Designing a minibinder for an IS30-like helix-turn-helix domain

The target is a transposase IS30-like helix-turn-helix domain-containing protein from Bacillota.

Target sequence: MRRYKYITFQDRRTLAAAYERGERAADIAERLGVTVATVYRELKRGESTDGSGNVILDRNQRPAYSPVIAQQTVQASFKRRGRTTAESNAGA

Starting binder, 65 residues: MSIKEKLYEEFKKEAGKFKTSDDFMDWLFGKLMKNYPNLSDREEFRVVSFMMDKYDEYMEALASQ

Modelled complex:
């Protein structure tokens, strides 16, 4: 069963745990009921860089994933991409 | 040539073919499974991340024309 509407924060937590265990993106996609593309896009949203601009890696030598950073990236994208005339604050 | 360089050359030949970013990702994973089925997780992630960046660059360039 495939779901492509949106990723909830609980989904991000589930992804983070599986990813930390070393599961492949395709397996995580099946677990969440989304496409592998959705998983890779989500992982990219949650990556971070150190003070030198290098992508921070986890113990599996893959880019570390933070569900908090991913959620902040999505919220920032809404603000930049979906600018409204009233400049409504959609922080939540 | 490295794997990411080979995939990028193929991407450039086919760039106008993808209707959506999901079509691009299906193409990419199709190539990985067929031609590079034994990549480590680390190499798979590096290649996929590189190609996603190249796809985004291509789409941004198209939008600026």
């Amino acid at each position: 069963m495939r779901r492509y509407k949106y990723i909830t924060f609980q989904d991000r937590r589930t992804l983070a745990a599986a990813y930390e265990r070393g599961e492949r993106a395709a397996d995580i996609a099946e677990r969440l009921g989304v496409t592998v593309a959705t998983v890779y896009r989500e992982l990219k949203r949650g990556e971070s860089t150190d003070g030198s601009g290098n992508v921070i890696l986890d113990r599996n030598q893959r880019p570390a994933y933070s569900p908090v950073i991913a959620q902040q990236t999505v919220q920032a994208s809404f603000k930049r991409r979906g600018r409204t005339t009233a400049e409504s604050n959609a922080g939540a | 040539m490295s794997i990411k360089e080979k995939l990028y050359e193929e991407f450039k030949k086919e760039a106008g073919k993808f209707k959506t970013s999901d079509d691009f990702m299906d193409w990419l994973f199709g190539k990985l499974m067929k031609n590079y089925p034994n990549l480590s997780d680390r190499e798979e992630f590096r290649v996929v991340s590189f190609m996603m960046d190249k796809y985004d660059e291509y789409m941004e360039a198209l939008a600026s024309q």

The site centres on a helical stretch of the target from Val36 to Lys44, with nearby loop residues including Thr35 and Gln61. All structures and binding effects here are computed, so however plausible, they remain unmeasured predictions. Each round makes substitutions in the binder and is compared with the working design, the best so far.

1. Asp41Pro, Glu44His and Met51Leu together reduce predicted binding. Binder Asp41 and Glu44 originally form salt bridges with target Arg24, and Glu44 also hydrogen-bonds to target Tyr40, while Met51 has no steady contact. Removing both negative charges may be costly, but the variant cannot be placed reliably and no substitution is isolated.

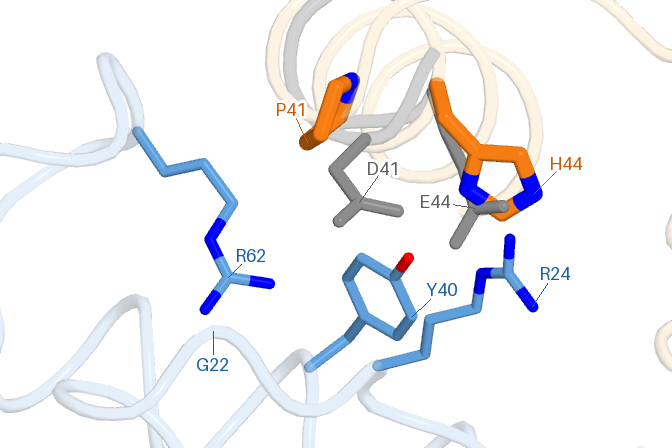
Asp41Pro and Glu44His near target Arg24 and Tyr40, with old side chains gray, new ones orange and target residues blue. Each close-up shows one of several predicted models, with close polar atoms joined by dashes; the text goes by what most predictions agree on, which may be fewer bonds.

2. Met52Ile is inferior by the score. The methionine, in binder helix 3, lies against target Tyr40, Arg41 and Lys44, whereas with isoleucine the binding mode is uncertain. A shorter, branched side chain may fit this particular arrangement poorly.

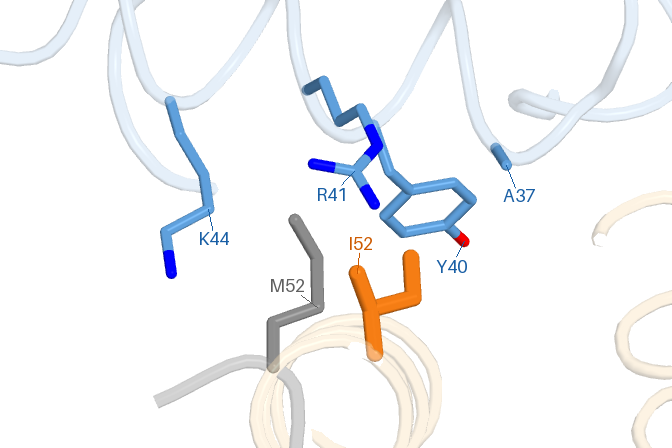
Met52Ile with target Ala37, Tyr40, Arg41 and Lys44.

3. With Met51Leu alone, predicted binding is essentially unchanged. Neither side chain steadily touches the target. Elsewhere, binder Phe29 reaches target Ala37 and binder Glu44 loses its salt bridge to target Arg24. The starting sequence remains the working design.

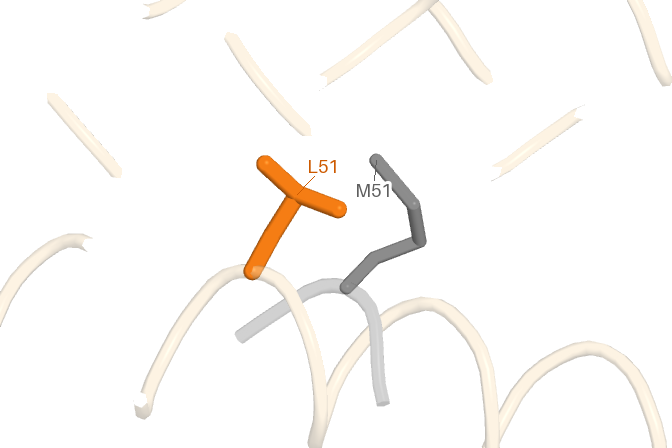
Met51Leu, with no target residue close enough to draw.

4. Ser21Asp, Asp41Pro and Tyr55Phe improve predicted binding. In binder helix 2, Asp21 replaces serine's hydrogen bonds to target Arg41 with a salt bridge, as binder Asp22 loses its own and meets target Thr35. Pro41 still touches target Arg24 without pairing charges, and Phe55 grazes target Arg41, a new contact. The Asp21 charge pair is a plausible contributor, though its effect is not separated. All three enter the working design.

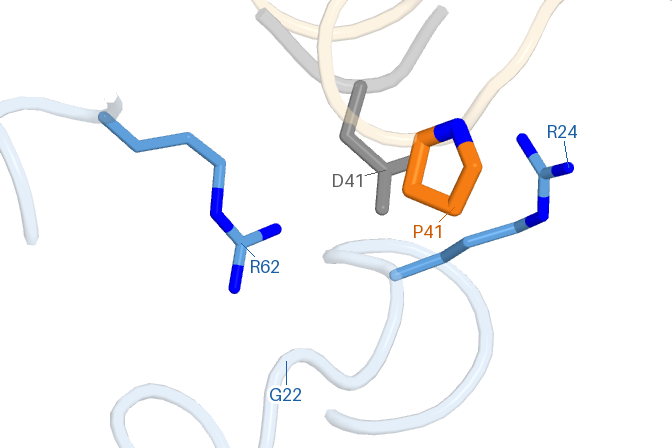
Asp41Pro with target Gly22, Arg24 and Arg62.

5. Phe18Leu, Arg42Lys and Ser49Val are far inferior by the score. Beforehand, binder Arg42 rests against target Gln61, Ser49 brushes target Tyr40, and the loop residue Phe18 has no steady partner. The variant has no dependable placement, and these few contacts do not explain so large a loss.

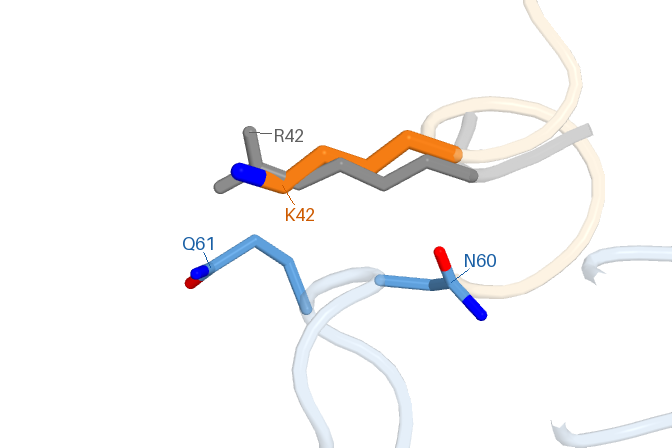
Arg42Lys near target Asn60 and Gln61, with the variant laid onto the earlier pose.

6. Asp26Pro, Glu44Met and Phe45Lys are expected to hurt greatly. They remove binder Asp26's salt bridge to target Arg2, Glu44's to target Arg24, and the Phe45 ring that nestles among target Tyr19, Tyr40, Leu43, Arg62 and Pro63. No reliable complex emerges. Lysine probably suits that largely nonpolar patch badly, and proline may disrupt helix 2.

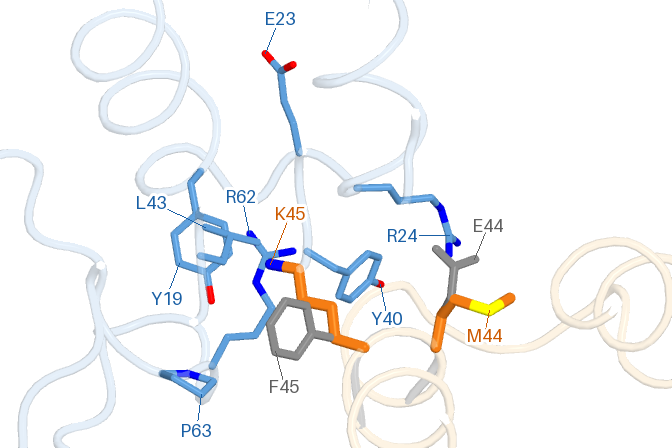
Phe45Lys and Glu44Met, overlaid on the earlier pose, near target Arg24, Tyr40, Leu43 and Pro63.

7. Predicted binding falls sharply with Asp26Ser, Leu39Gln and Glu44Tyr. The same two salt bridges lose their acidic partners, and the binder's loop changes at Leu39, whose backbone hydrogen-bonds to target Arg24. Any of these could matter, but the new contacts are too uncertain to read.

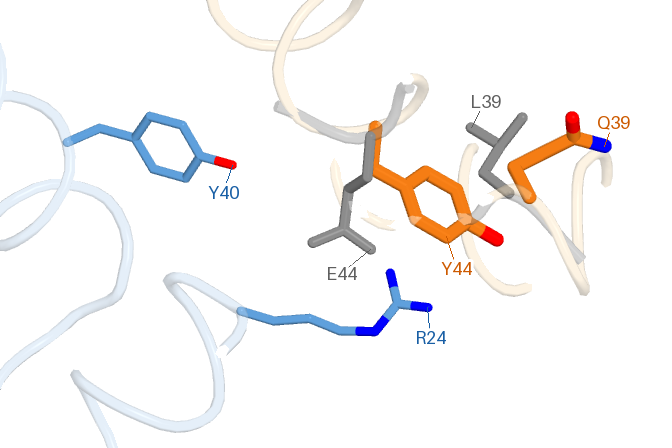
Glu44Tyr and Leu39Gln near target Arg24 and Tyr40, superimposed on the earlier pose.

8. Arg42Lys, Met52Ile and Leu62Val are superior by the score. The binder shifts: Lys42 meets target Leu57 instead of Gln61, and Ile52 adds target Ala37 to methionine's contacts with Tyr40 and Arg41. Position 62 stays off the interface. Binder Asp21 takes over the hydrogen bond to target Thr35 from Asp22, and binder Asp26 loses its salt bridge. Since Met52Ile alone is unfavorable in round 2, its value seems to depend on the surrounding sequence and pose. All three are carried forward.

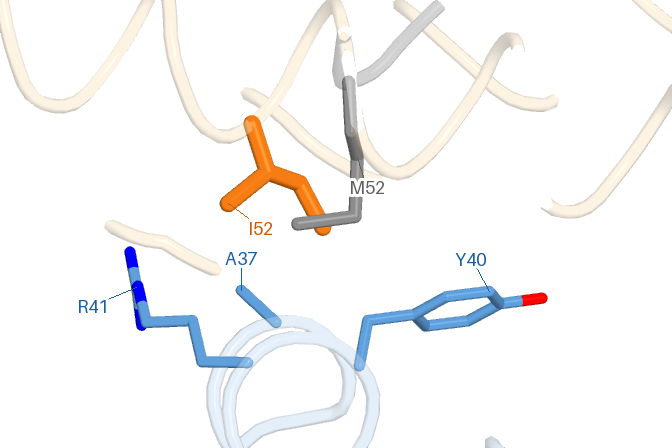
Met52Ile beside target Ala37, Tyr40 and Arg41.

9. Asp56Trp greatly reduces predicted binding. The aspartate in binder helix 3 forms a salt bridge with target Arg41, whereas tryptophan only leans against it. The pose moves, and binder Asp21 loses target Thr35. This single substitution suggests that Arg41 is better served by an opposite charge than by a bulky ring.

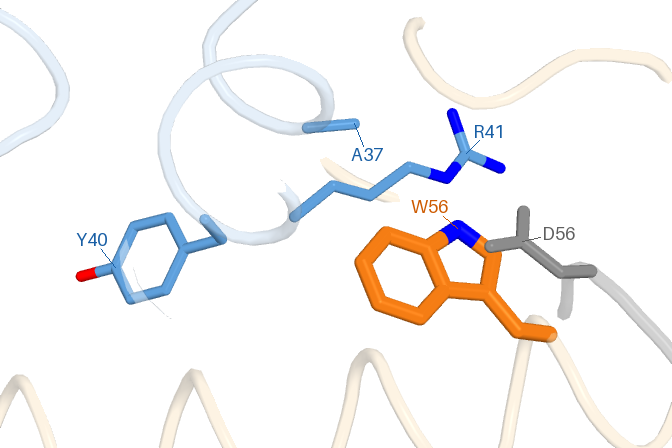
Asp56Trp with target Ala37, Tyr40 and Arg41.

10. Ile52Leu is expected to hurt. Both isomers touch target Ala37, Tyr40 and Arg41, but with leucine, binder Asp21 loses its hydrogen bond to target Thr35 and binder Phe29 leaves target Val36. The different branching may seat the neighboring helix less well.

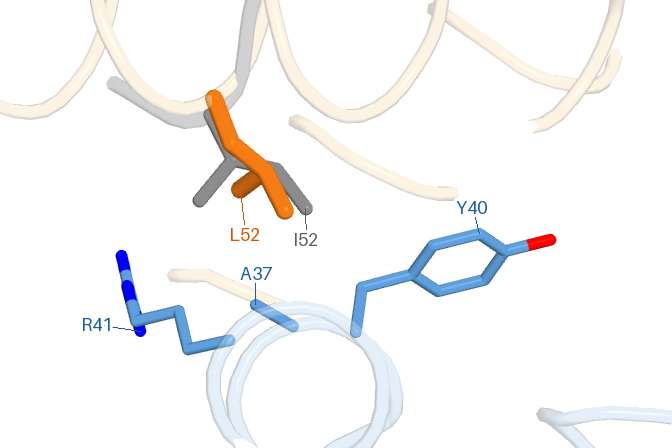
Ile52Leu against target Ala37, Tyr40 and Arg41.

11. Phe29Ala proves inferior by the score. The ring in binder helix 2 covers target Val36 and Tyr40, while alanine reaches only Tyr40. The binder shifts, and its Asp21 loses target Thr35 and Ala37, although its Glu44 gains a hydrogen bond to Tyr40. A large nonpolar side chain appears to help hold this arrangement.

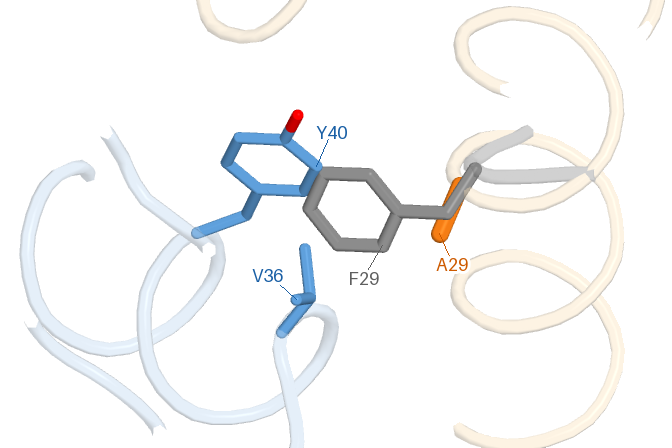
Phe29Ala near target Val36 and Tyr40, with the old binder laid onto the new pose.

12. With Pro41Asn, Ile52Thr and Asp53Asn, predicted binding is much reduced. Binder Pro41 previously skims the target loop from Asn60 to Arg62, Ile52 lies on the target helix, and Asp53 pairs with target Lys44. The variant's position is unresolved. Lost nonpolar surface at 52 and lost charge at 53 are both possible causes.

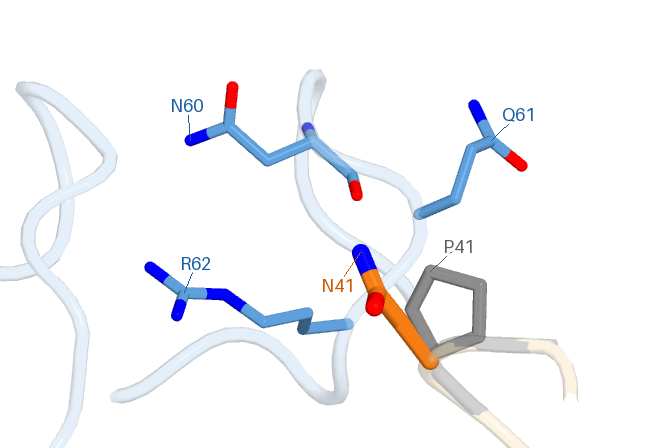
Pro41Asn by target Asn60, Gln61 and Arg62, with the variant placed on the earlier pose.

13. Phe11Tyr improves predicted binding and joins the working design. Neither ring, in binder helix 1, steadily contacts the target, and the only contact change is the loss of binder Asp53's salt bridge to target Lys44. The contacts do not explain the gain, though they suggest that this bridge is dispensable.

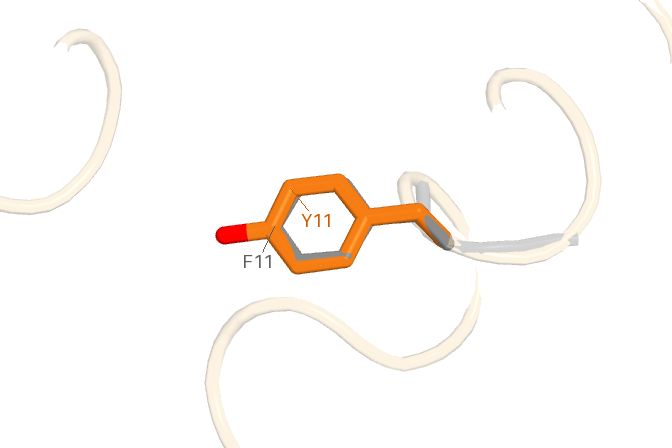
Phe11Tyr, with no target residue near enough to show.

14. Lys6Arg, Phe18Leu and Phe29Ala together are expected to hurt. Binder positions 6 and 18 have no steady target contact before or after. Ala29 now loses both target Val36 and Tyr40, and the return of the salt bridge between binder Asp53 and target Lys44 does not compensate. This agrees with round 11, although the other substitutions may contribute.

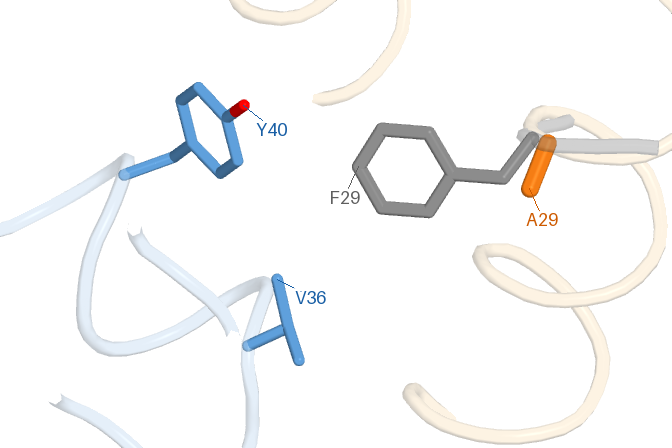
Phe29Ala with target Val36 and Tyr40.

15. By the score, Asp22Tyr, Val48Phe and Asp56Trp are far inferior. Aromatic rings replace binder Asp22, paired with target Arg3, Val48, seated against target Tyr40, and Asp56, paired with target Arg41. No trustworthy pose results. Asp56Trp could account for the drop, given round 9, so the other two cannot be judged individually.

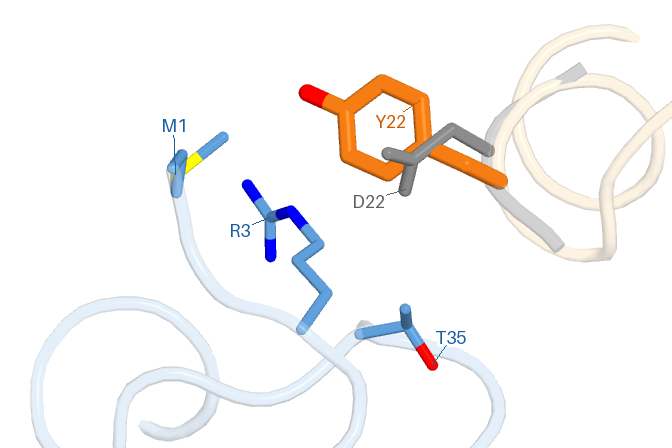
Asp22Tyr near target Met1, Arg3 and Thr35, overlaid on the earlier pose.

16. Predicted binding improves with Glu44His and Arg46Lys. Binder Glu44 by now has no steady partner, whereas histidine both lies against target Tyr40 and hydrogen-bonds to it. Binder Arg46 touches target Val55 and pairs with target Glu47, but also sits near the positive target Lys44. Lys46 gives up all three interactions, and binder Phe45 gains contact with Lys44. The new ring contact, relief of repulsion, or both may help. Unlike in round 1, histidine displaces no salt bridge. Both substitutions are kept.

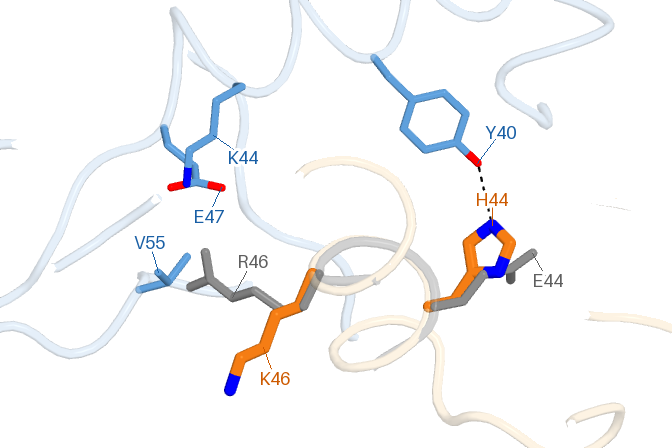
Arg46Lys and Glu44His with target Tyr40, Lys44, Glu47 and Val55.

17. Glu9Leu with Phe29Ala is expected to hurt severely. Binder Glu9, in helix 1, has no steady target contact, while Phe29 again gives up the ring that covers target Val36 and Tyr40. The variant cannot be positioned with confidence. That ring is a likely factor, but the contacts do not explain why this loss exceeds the earlier ones with Ala29.

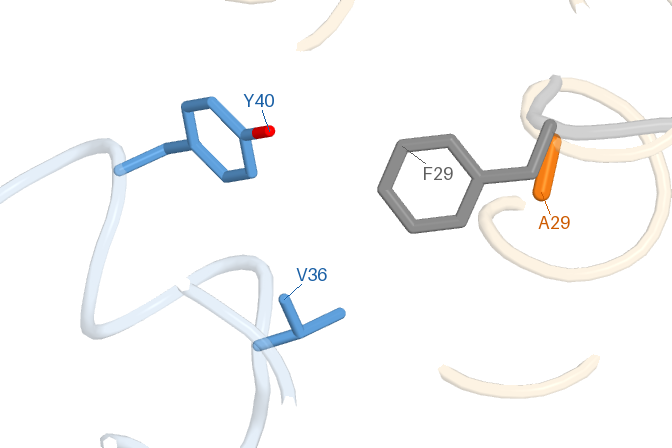
Phe29Ala near target Val36 and Tyr40, with the variant superimposed on the earlier pose.

The best design is that of round 16, far superior to the start by the score and with a confidently predicted interface. It carries Phe11Tyr, Ser21Asp, Asp41Pro, Arg42Lys, Glu44His, Arg46Lys, Met52Ile, Tyr55Phe and Leu62Val.

Final sequence: MSIKEKLYEEYKKEAGKFKTDDDFMDWLFGKLMKNYPNLSPKEHFKVVSFMIDKFDEYMEAVASQ

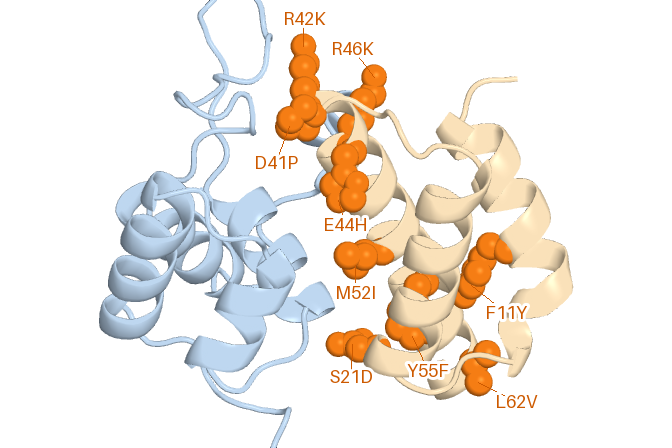
The final complex, with the target pale blue, the binder pale orange and side chains that differ from the start as orange spheres.

For this target, the predictions favor a largely nonpolar surface around its Tyr40, supplied by binder Met25, Phe29, Phe45, Val48 and Ile52, with His44 adding a hydrogen bond. Single substitutions support a large ring at 29 and, in the later pose, isoleucine over leucine at 52. The Phe45 ring also reaches target Leu43, Lys44 and Pro63.

The predictions also favor acidic partners for target Arg41: binder Asp56, which is tested alone, and Asp21, which additionally hydrogen-bonds to target Thr35. Binder Pro41 and Lys42 meet the target loop around Gln61, though their individual worth is unknown. The clearest things to avoid are alanine at 29 and tryptophan at 56. On weaker evidence from combined substitutions, the predictions also disfavor lysine at 45, threonine at 52 and a positive charge close to target Lys44.